Side-chain replacements in a nanobody modelled against an Algoriphagus ferredoxin subunit

The starting design was a 125-residue nanobody (VHH), modelled against a nitrite reductase/ring-hydroxylating ferredoxin subunit from Algoriphagus. The target sequence may represent one domain of that protein.

Target: MGTFTLGKSRGQVLDMIPEWTINKIHVGEQVIALVRIDVNFHAFQTECPHRGTSLIHGSLTDDCEIICPLHYYRFDLKTVAGKVGSCGDLKIYDTELTDEGLKIFILSV

Starting design: QVQLQESGGGLVQAGGSLRLSCAASGRTSSIWSMGWFRQAPGKEREFVAAINFLMDSTKYVDSVKGRFTISRDNSKNTVYLEMNSLKPEDTAVYYCGASDEIYVDAESEEDYNYWGQGTQVTVSS

Predicted structure:
């Protein structure tokens, strides 16, 4: 069970990570996506569950969803369930913004 | 769209000191890490040191720990490598690299996507 802390304080994380951008983060051998909306952070797998297309190039909706650029499958970043199609759920990692930075809970891969 | 310019290399006697500089220009606001690599003749480019701007942390290859210090001047978009107690084995071309992706540890050449042209450091015995 792995936990990673990004940044060194709440204020620094909010200053440096812009809203509504899809950021690619390399944690050891793992690569995850991170999206900030206001003070909420959504960490998720970079590959679309359908065909492995990179979600780094996807689109965000006003309803906190990531749209896969290949077949436009939508995934709610607040839940693990996919909303369109029959592909599997998007893997979402829990996050916690603390005074010591942004904690990202990366369970076993 | 990021340009890196190294300076500060030269010839120094063993036991001496040098300070390398790497000035970044262009779209520097997208840079998350900068680091130093070196390449001796006939060898592959090897990691020397890195500074992570988000983690506010540094990393060094074991052979330079305690002798080299990487630092940043936030006001000048410049990273430095202070090299003390230099040895002939430190002789190499030193390259500055920068990364526009977020890495916990950026220790591999492939983690960096912008490079300077290099500066020669020669340590005589």
């Amino acid at each position: 069970m792995g936990t990673f802390t990004l940044g060194k304080s709440r204020g620094q994380v909010l200053d440096m990570i812009p809203e509504w951008t899809i950021n690619k983060i390399h944690v050891g051998e793992q690569v995850i996506a991170l999206v900030r909306i206001d003070v909420n952070f959504h960490a998720f797998q970079t590959e679309c569950p359908h065909r492995g297309t990179s979600l780094i190039h996807g689109s965000l909706t006003d309803d906190c969803e990531i749209i896969c650029p290949l077949h436009y499958y939508r995934f709610d970043l607040k839940t693990v369930a996919g909303k369109v199609g029959s592909c599997g759920d998007l893997k979402i990692y829990d996050t916690e913004l603390t005074d010591e930075g942004l904690k990202i809970f990366i369970l076993s891969v | 769209q990021v340009q890196l310019q190294e300076s500060g290399g030269g010839l120094v006697q063993a036991g001496g000191s040098l300070r390398l500089s790497c000035a970044a220009s262009g779209r520097t606001s997208s840079i998350w890490s900068m680091g130093w690599f070196r390449q001796a003749p006939g060898k592959e480019r090897e990691f020397v040191a890195a500074i992570n701007f988000l983690m506010d942390s540094t990393k060094y290859v074991d052979s330079v720990k305690g002798r080299f210090t990487i630092s940043r001047d936030n006001s000048k978009n410049t990273v430095y490598l202070e090299m003390n107690s230099l040895k002939p084995e430190d002789t190499a071309v030193y390259y500055c690299g920068a990364s526009d992706e977020i890495y916990v540890d950026a220790e591999s050449e492939e983690d960096y996507n912008y490079w300077g042209q290099g500066t020669q450091v020669t340590v005589s015995s």

Residues are numbered sequentially along each chain, without an antibody numbering scheme. All structures and changes in binding described here were computed, and none was measured.

The binder's CDR3 lay along a target strand, with backbone hydrogen bonds from Ile102 to the target's Lys24 and His26, and from Val104 to His26. In CDR2, Leu54, Met55 and Asp56 covered the target's Thr5 to Lys8, with Leu54 also reaching Gln12 and Met16 in a helix. Trp32 of CDR1 rested against the target's Met16 and Ile17. Each candidate was made from, and compared with, the best design up to that point, called the parent.

Candidate 1. The predicted verdict on Tyr103Thr, in CDR3, was reduced binding. Tyr103 had both hydrogen-bonded to the target's His26 and packed against it. The candidate could not be placed reliably, but threonine probably lacked the reach and flat surface that let tyrosine engage a histidine ring.

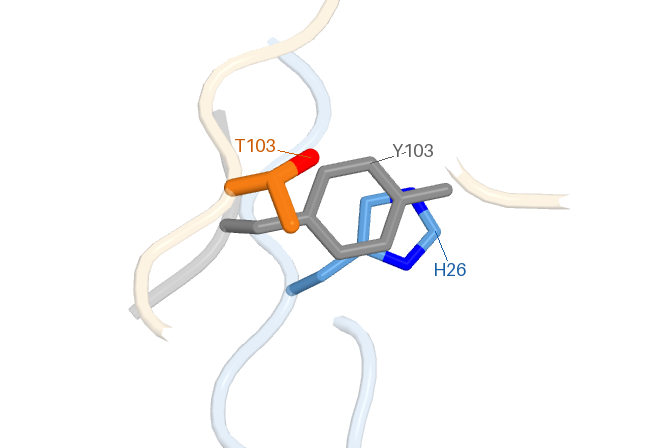
Tyr103Thr beside the target's His26, with the old side chain in gray, the new one in orange and target residues in blue. These views use one predicted model apiece and draw its polar contacts as dashes; the text follows the consensus of the predictions, so the two can differ.

Candidate 2. Ile102Val, in CDR3, presumably made the binder inferior to the parent. Besides pairing its backbone with the target strand, Ile102 had packed against the target's Ile25. No dependable binding geometry emerged. Valine is equally suited to a strand but is one carbon smaller, so looser nonpolar packing was a plausible cause.

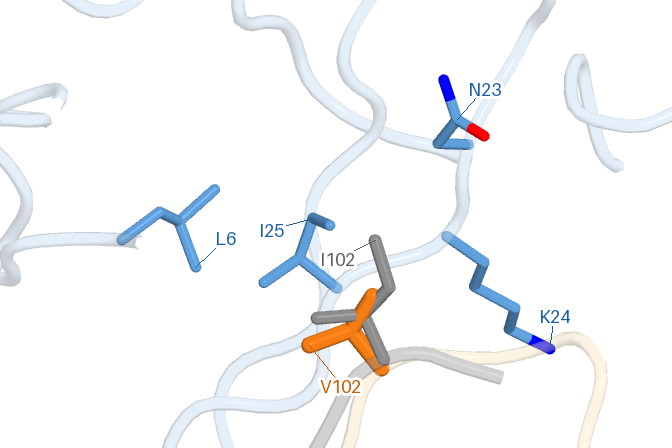
Ile102Val with the target's Leu6, Asn23, Lys24 and Ile25.

Candidate 3. In the Ile102Ser variant, the modelled hold on the target was much weaker. Its placement was too uncertain to assign contacts. Small, polar serine offers little to the target's Ile25, and the larger loss than with valine suggested that this position needed hydrophobic bulk.

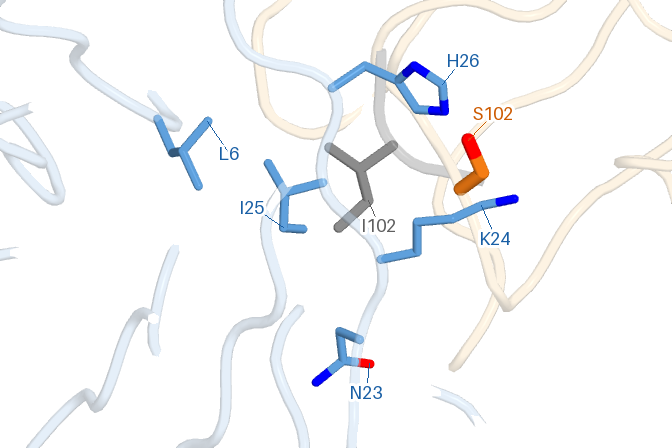
Ile102Ser with the target's Leu6 and Asn23 to His26.

Candidate 4. As a variant of the parent, Glu101Leu was predicted to be a far weaker binder. Glu101, in CDR3, had hydrogen-bonded to the target's His26, which a leucine side chain cannot do. The new arrangement was unresolved, so the loss of that polar partner was only a likely explanation.

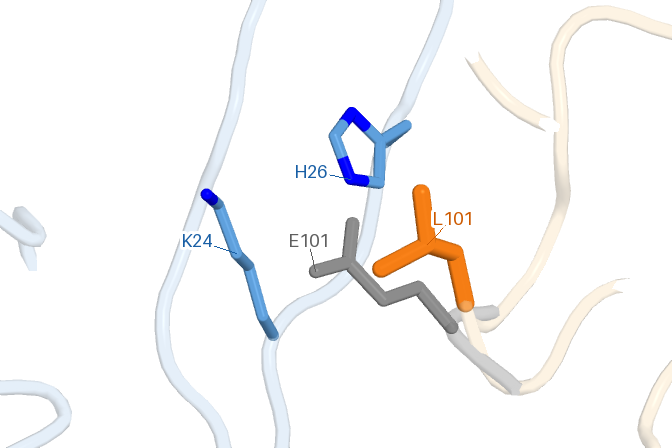
Glu101Leu, overlaid on the parent's pose, with the target's Lys24 and His26.

Candidate 5. Carrying Val104Ile in CDR3, the binder was improved in predicted binding. Val104 had bonded to the backbone of the target's His26 and packed against Val27, whereas Ile104 only grazed these residues, Thr5 and Leu6. Elsewhere, the binder's Glu101 gained packing and a salt bridge with the target's Lys24, while Leu54 lost contact with the target's Leu6. The benefit may therefore have come indirectly, from a small shift in seating. This candidate became the parent.

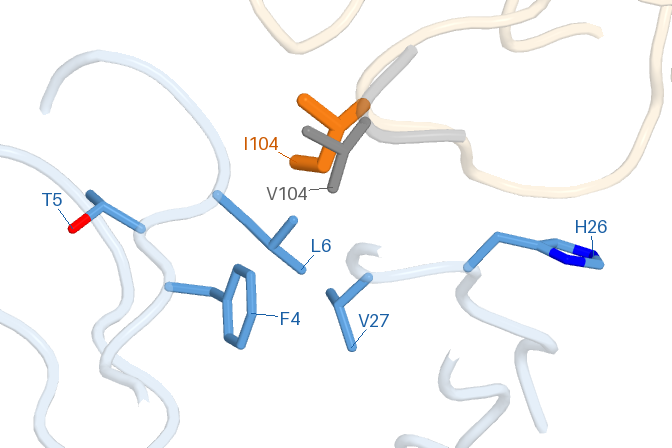
Val104Ile with the target's Phe4, Thr5, Leu6, His26 and Val27.

Candidate 6. For Ile102Val, now on the Ile104 background, the computed verdict was reduced binding. Val102 kept the backbone bonds and the packing against the target's Ile25, but lost the contact that Ile102 made with Asn23 in this parent. The binder's Leu54 regained the target's Leu6. Strand pairing alone was apparently insufficient without isoleucine's fuller side chain.

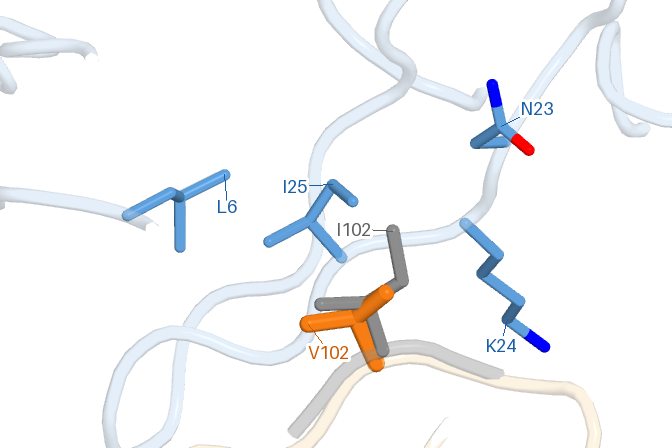
Ile102Val in the Ile104 background, with the target's Leu6, Asn23, Lys24 and Ile25.

Candidate 7. Phe53Gln, in CDR2, was expected to leave the binder about on par with the parent. Phe53 had only brushed the target's Gln12 and Met16, and Gln53 packed against Met16. The aromatic ring thus seemed dispensable, and the parent was retained.

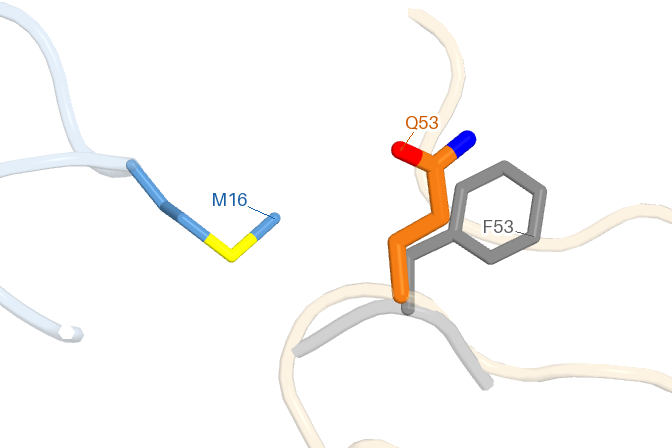
Phe53Gln beside the target's Met16.

Candidate 8. In the Phe53Arg variant, the predicted hold on the target was essentially unchanged. Arg53 also settled against the target's Met16, and the binder's Ile104 picked up the target's Phe4. Tolerance of a positive charge suggested that position 53 was partly exposed to solvent. The replacement was not carried forward.

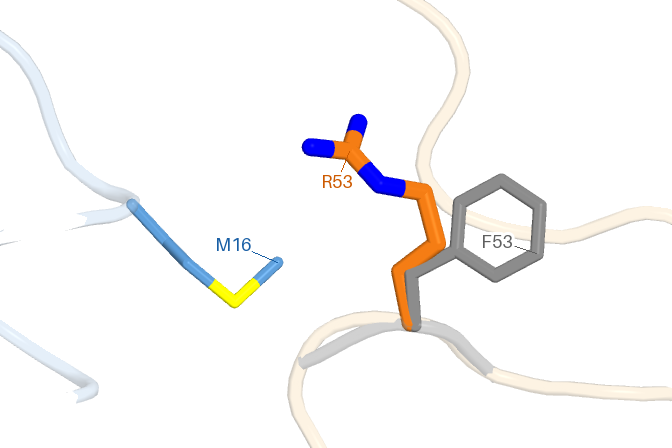
Phe53Arg beside the target's Met16.

Candidate 9. Leu54Arg, in CDR2, gave a much weaker binder in the model. Leu54 had packed against the target's Gly7 and Met16 and made a backbone hydrogen bond to Gln12, but Arg54 only skimmed Gln12 and Met16. The binder's Met55 gained contact with Gly7 and Met16, and Ile104 with Phe4. However, Trp32 lost the target's Ile17, and Ile102 lost its backbone bond to Lys24. A long, charged side chain probably fitted this largely nonpolar site poorly enough to disturb the other loops.

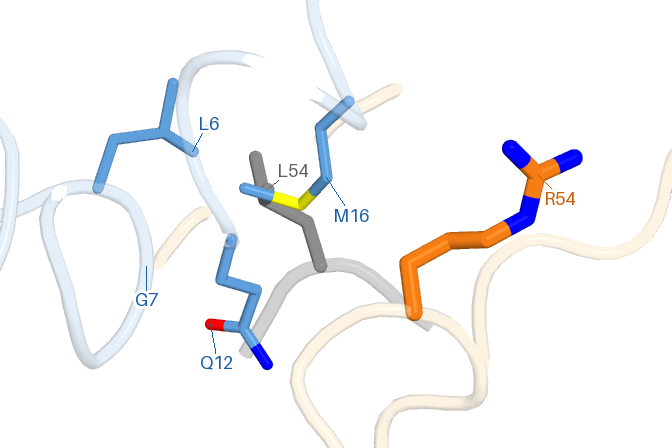
Leu54Arg with the target's Leu6, Gly7, Gln12 and Met16.

Candidate 10. With Leu54Gln, the binder was severely impaired in predicted binding, and no trustworthy pose was obtained. Glutamine is uncharged and close to leucine in size, so polarity itself appeared unwelcome between the target's Gly7 and Met16.

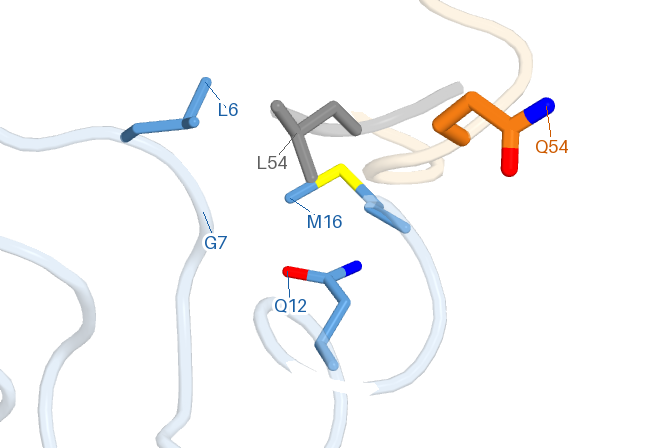
Leu54Gln with the target's Leu6, Gly7, Gln12 and Met16.

Candidate 11. The predicted verdict on Trp32Phe, in CDR1, was improved binding. Phe32 kept tryptophan's contact with the target's Met16 but gave up Ile17. Meanwhile, the binder's Phe53 gained a backbone hydrogen bond to the target's Gln12 and packing against Met16, and Leu54 recovered Leu6. The smaller ring may have let CDR2 sit closer. This candidate became the parent.

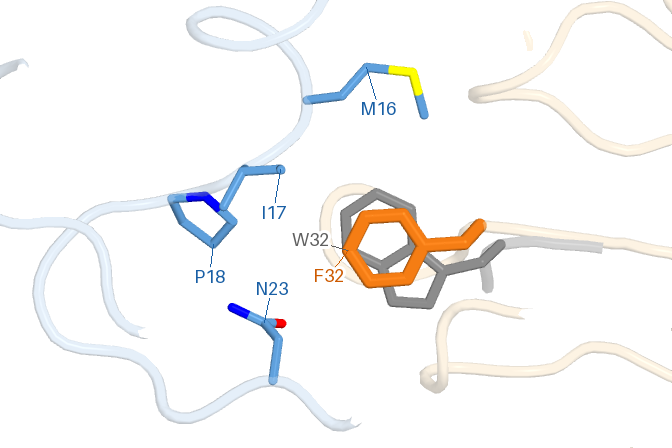
Trp32Phe with the target's Met16, Ile17, Pro18 and Asn23.

Candidate 12. Met55Gln and Asp56Glu in CDR2, together with Ser99Thr and Glu109Pro in CDR3, presumably made the binder superior to the parent. Gln55 preserved methionine's packing against the target's Leu6 and added hydrogen bonds to the backbone of Thr5 and Gly7, a natural role for an amide. The longer Glu56 packed against the target's Lys8, which Asp56 had scarcely reached in this parent. Positions 99 and 109 had no stable target contact before or after, and the binder's Phe32 lost Met16. The CDR2 contacts offered a plausible explanation, but no replacement was tested alone. All four were carried into the new parent.

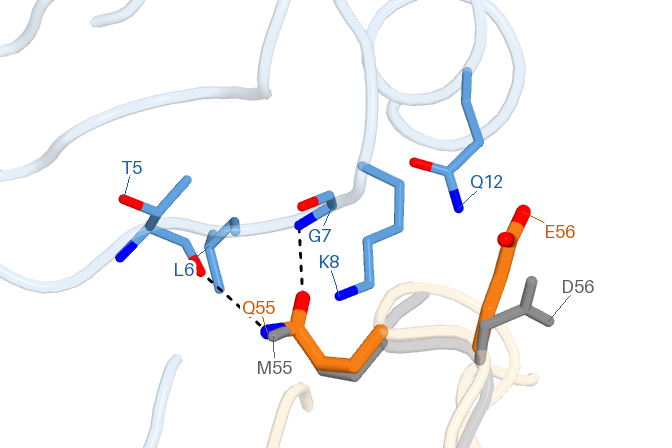
Met55Gln and Asp56Glu with the target's Thr5 to Lys8 and Gln12.

Candidate 13. In the variant combining Phe53Ser, Leu54Phe, Gln55Glu and Glu56Gln, all in CDR2, the computed hold on the target was weaker. Ser53 and Phe54 preserved their predecessors' contacts, and Phe54 also reached the target's Ile17. Glu55 formed a salt bridge with the target's Lys8 but gave up Leu6 and the bonds to Thr5 and Gly7. Gln56 left Lys8 and only grazed Gln12. The binder's Phe32 and Ile104 gained the target's Met16 and Phe4, respectively. Glutamate cannot donate hydrogen bonds as an amide does, which may have mattered, although the individual effects could not be separated.

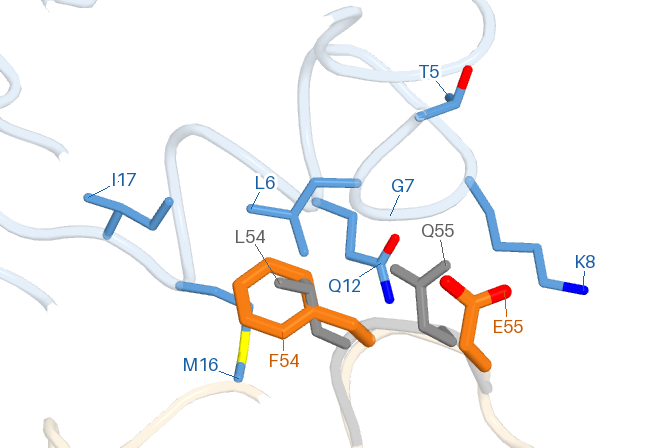
Leu54Phe and Gln55Glu with the target's Thr5 to Lys8, Gln12, Met16 and Ile17.

Candidate 14. The combination of Phe53Trp, Glu56Gly and Ser57Ile in CDR2 with Tyr103Arg in CDR3 was predicted to be a far weaker binder. Trp53 kept phenylalanine's contacts, and position 57 stayed clear of the target. Gly56 lost the target's Lys8, Arg103 lay against His26 without tyrosine's hydrogen bond, and the binder's Leu54 lost Leu6. Any of these losses could have contributed.

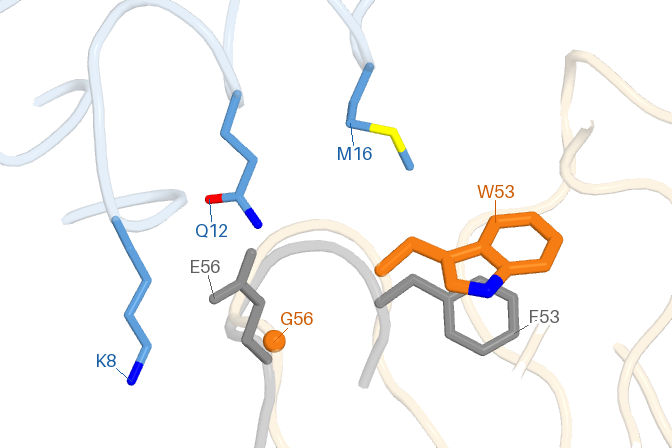
Phe53Trp and Glu56Gly with the target's Lys8, Gln12 and Met16.

Candidate 15. Carrying Phe53Tyr, the binder was about unchanged in modelled binding. Tyr53 retained the backbone bond to the target's Gln12 and the packing against Met16, which the binder's Phe32 also regained. The added hydroxyl found no evident partner, and the parent was kept.

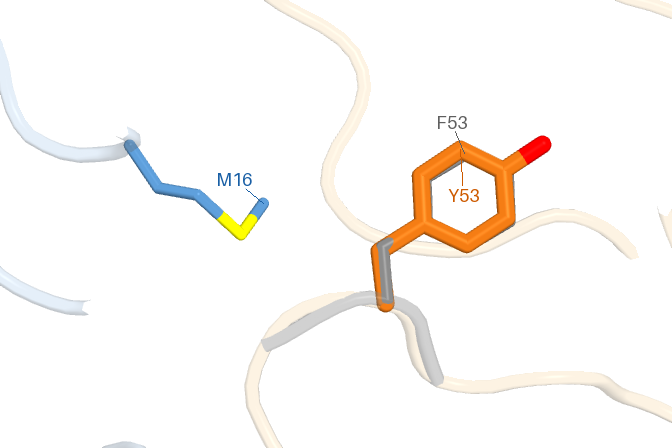
Phe53Tyr beside the target's Met16.

Candidate 16. For Leu54Arg, in the parent with the altered CDR2, the predicted verdict was greatly reduced binding. Arg54 touched the target's Met16 but lost leucine's contacts with Leu6, Gly7 and Gln12. The binder's Phe53 came away from Gln12 and Met16, and Gln55 lost its bond to Thr5. New contacts with the target (Gln55 with Gly7, Glu56 with Lys8 through a backbone hydrogen bond, and Ile104 with Phe4) evidently did not compensate. Arginine again seemed to unseat its neighbours.

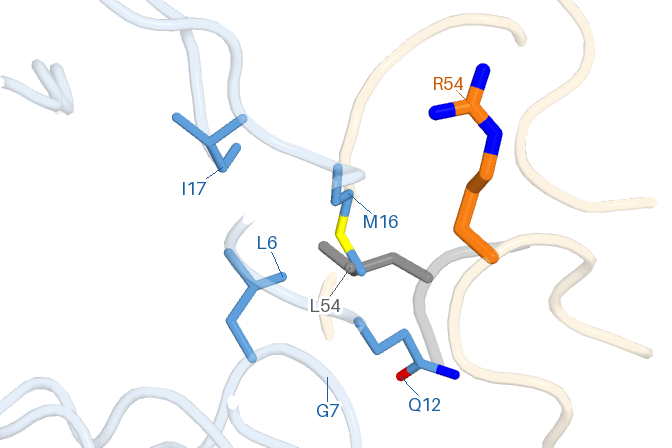
Leu54Arg with the target's Leu6, Gly7, Gln12, Met16 and Ile17.

Candidate 17. Ser57Thr, in CDR2, presumably left the binder roughly on par with the parent. Neither residue made lasting contact with the target, so the extra methyl group probably had nothing to engage. It was not adopted.

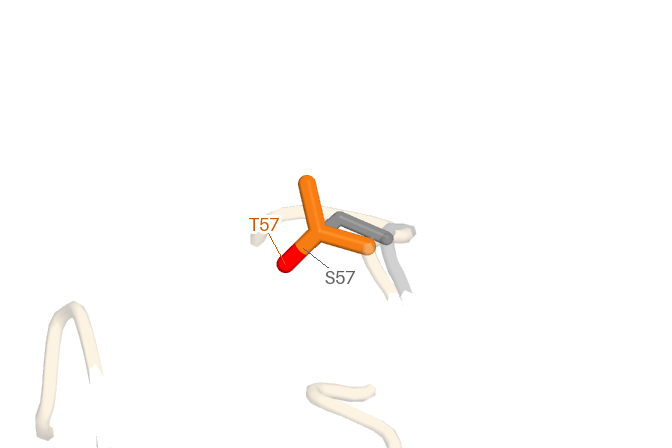
Ser57Thr, with no target residue near enough to be drawn.

Candidate 18. In the Leu54Gly variant, the predicted hold on the target was much weaker. Gly54 kept the backbone bond to the target's Gln12, but the packing against Leu6, Gly7 and Met16 vanished. The binder's Phe53 lost Gln12 and Met16, and Glu101 lost its packing against Lys24, although Phe32 gained Met16 and Ile104 gained Phe4 and Leu6. Together with the arginine and glutamine results, this suggested that the site needed filling with a nonpolar side chain.

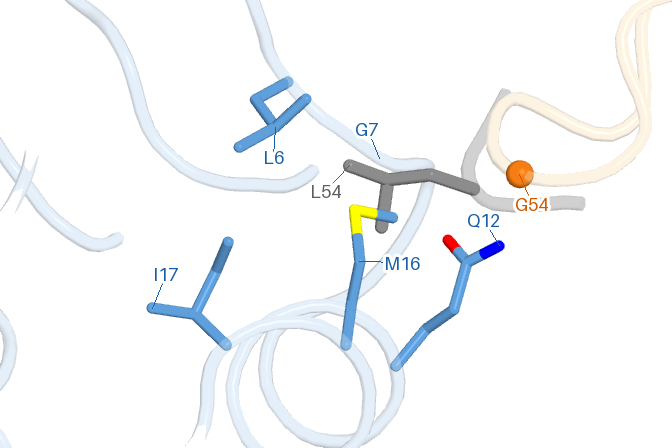
Leu54Gly with the target's Leu6, Gly7, Gln12, Met16 and Ile17.

The best design overall was candidate 12, which carried Trp32Phe, Met55Gln, Asp56Glu, Ser99Thr, Val104Ile and Glu109Pro. It was predicted to bind far better than the starting design, with moderate confidence in the modelled interface.

Final design: QVQLQESGGGLVQAGGSLRLSCAASGRTSSIFSMGWFRQAPGKEREFVAAINFLQESTKYVDSVKGRFTISRDNSKNTVYLEMNSLKPEDTAVYYCGATDEIYIDAESPEDYNYWGQGTQVTVSS

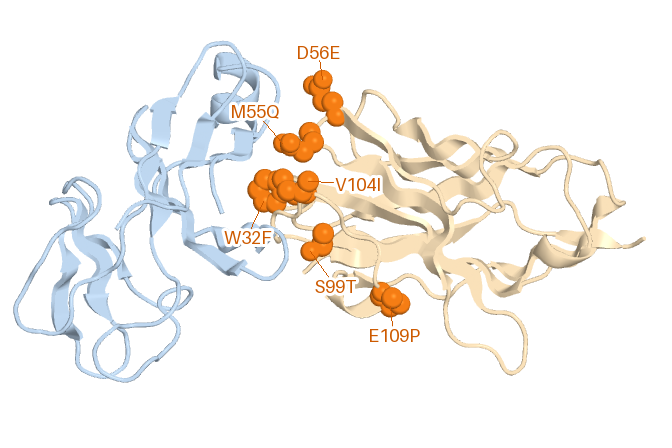
The final complex, with the target in pale blue, the binder in pale orange and side chains that differ from the start as orange spheres.

The predictions favored a binder anchored through CDR2 and CDR3. In CDR2, they favored leucine at position 54 to fill the site formed by the target's Leu6, Gly7 and Met16. Beside it, Gln55 bonded to the target's backbone and Glu56 reached Lys8, although these were supported only as part of a group. In CDR3, they favored isoleucine at 102, paired with the target strand and packed against Ile25 and Leu6. It was flanked by an acidic residue at 101 for the target's Lys24 and His26, and by tyrosine at 103 for His26.

At the margins, phenylalanine at 32 and isoleucine at 104 were preferred, apparently for how they let other residues sit. Position 53 tolerated aromatic, polar and positively charged side chains without benefit, and 57 accepted serine or threonine. The predictions argued against arginine, glutamine or glycine at 54, smaller side chains at 102, a nonpolar residue in place of Glu101, and threonine in place of Tyr103.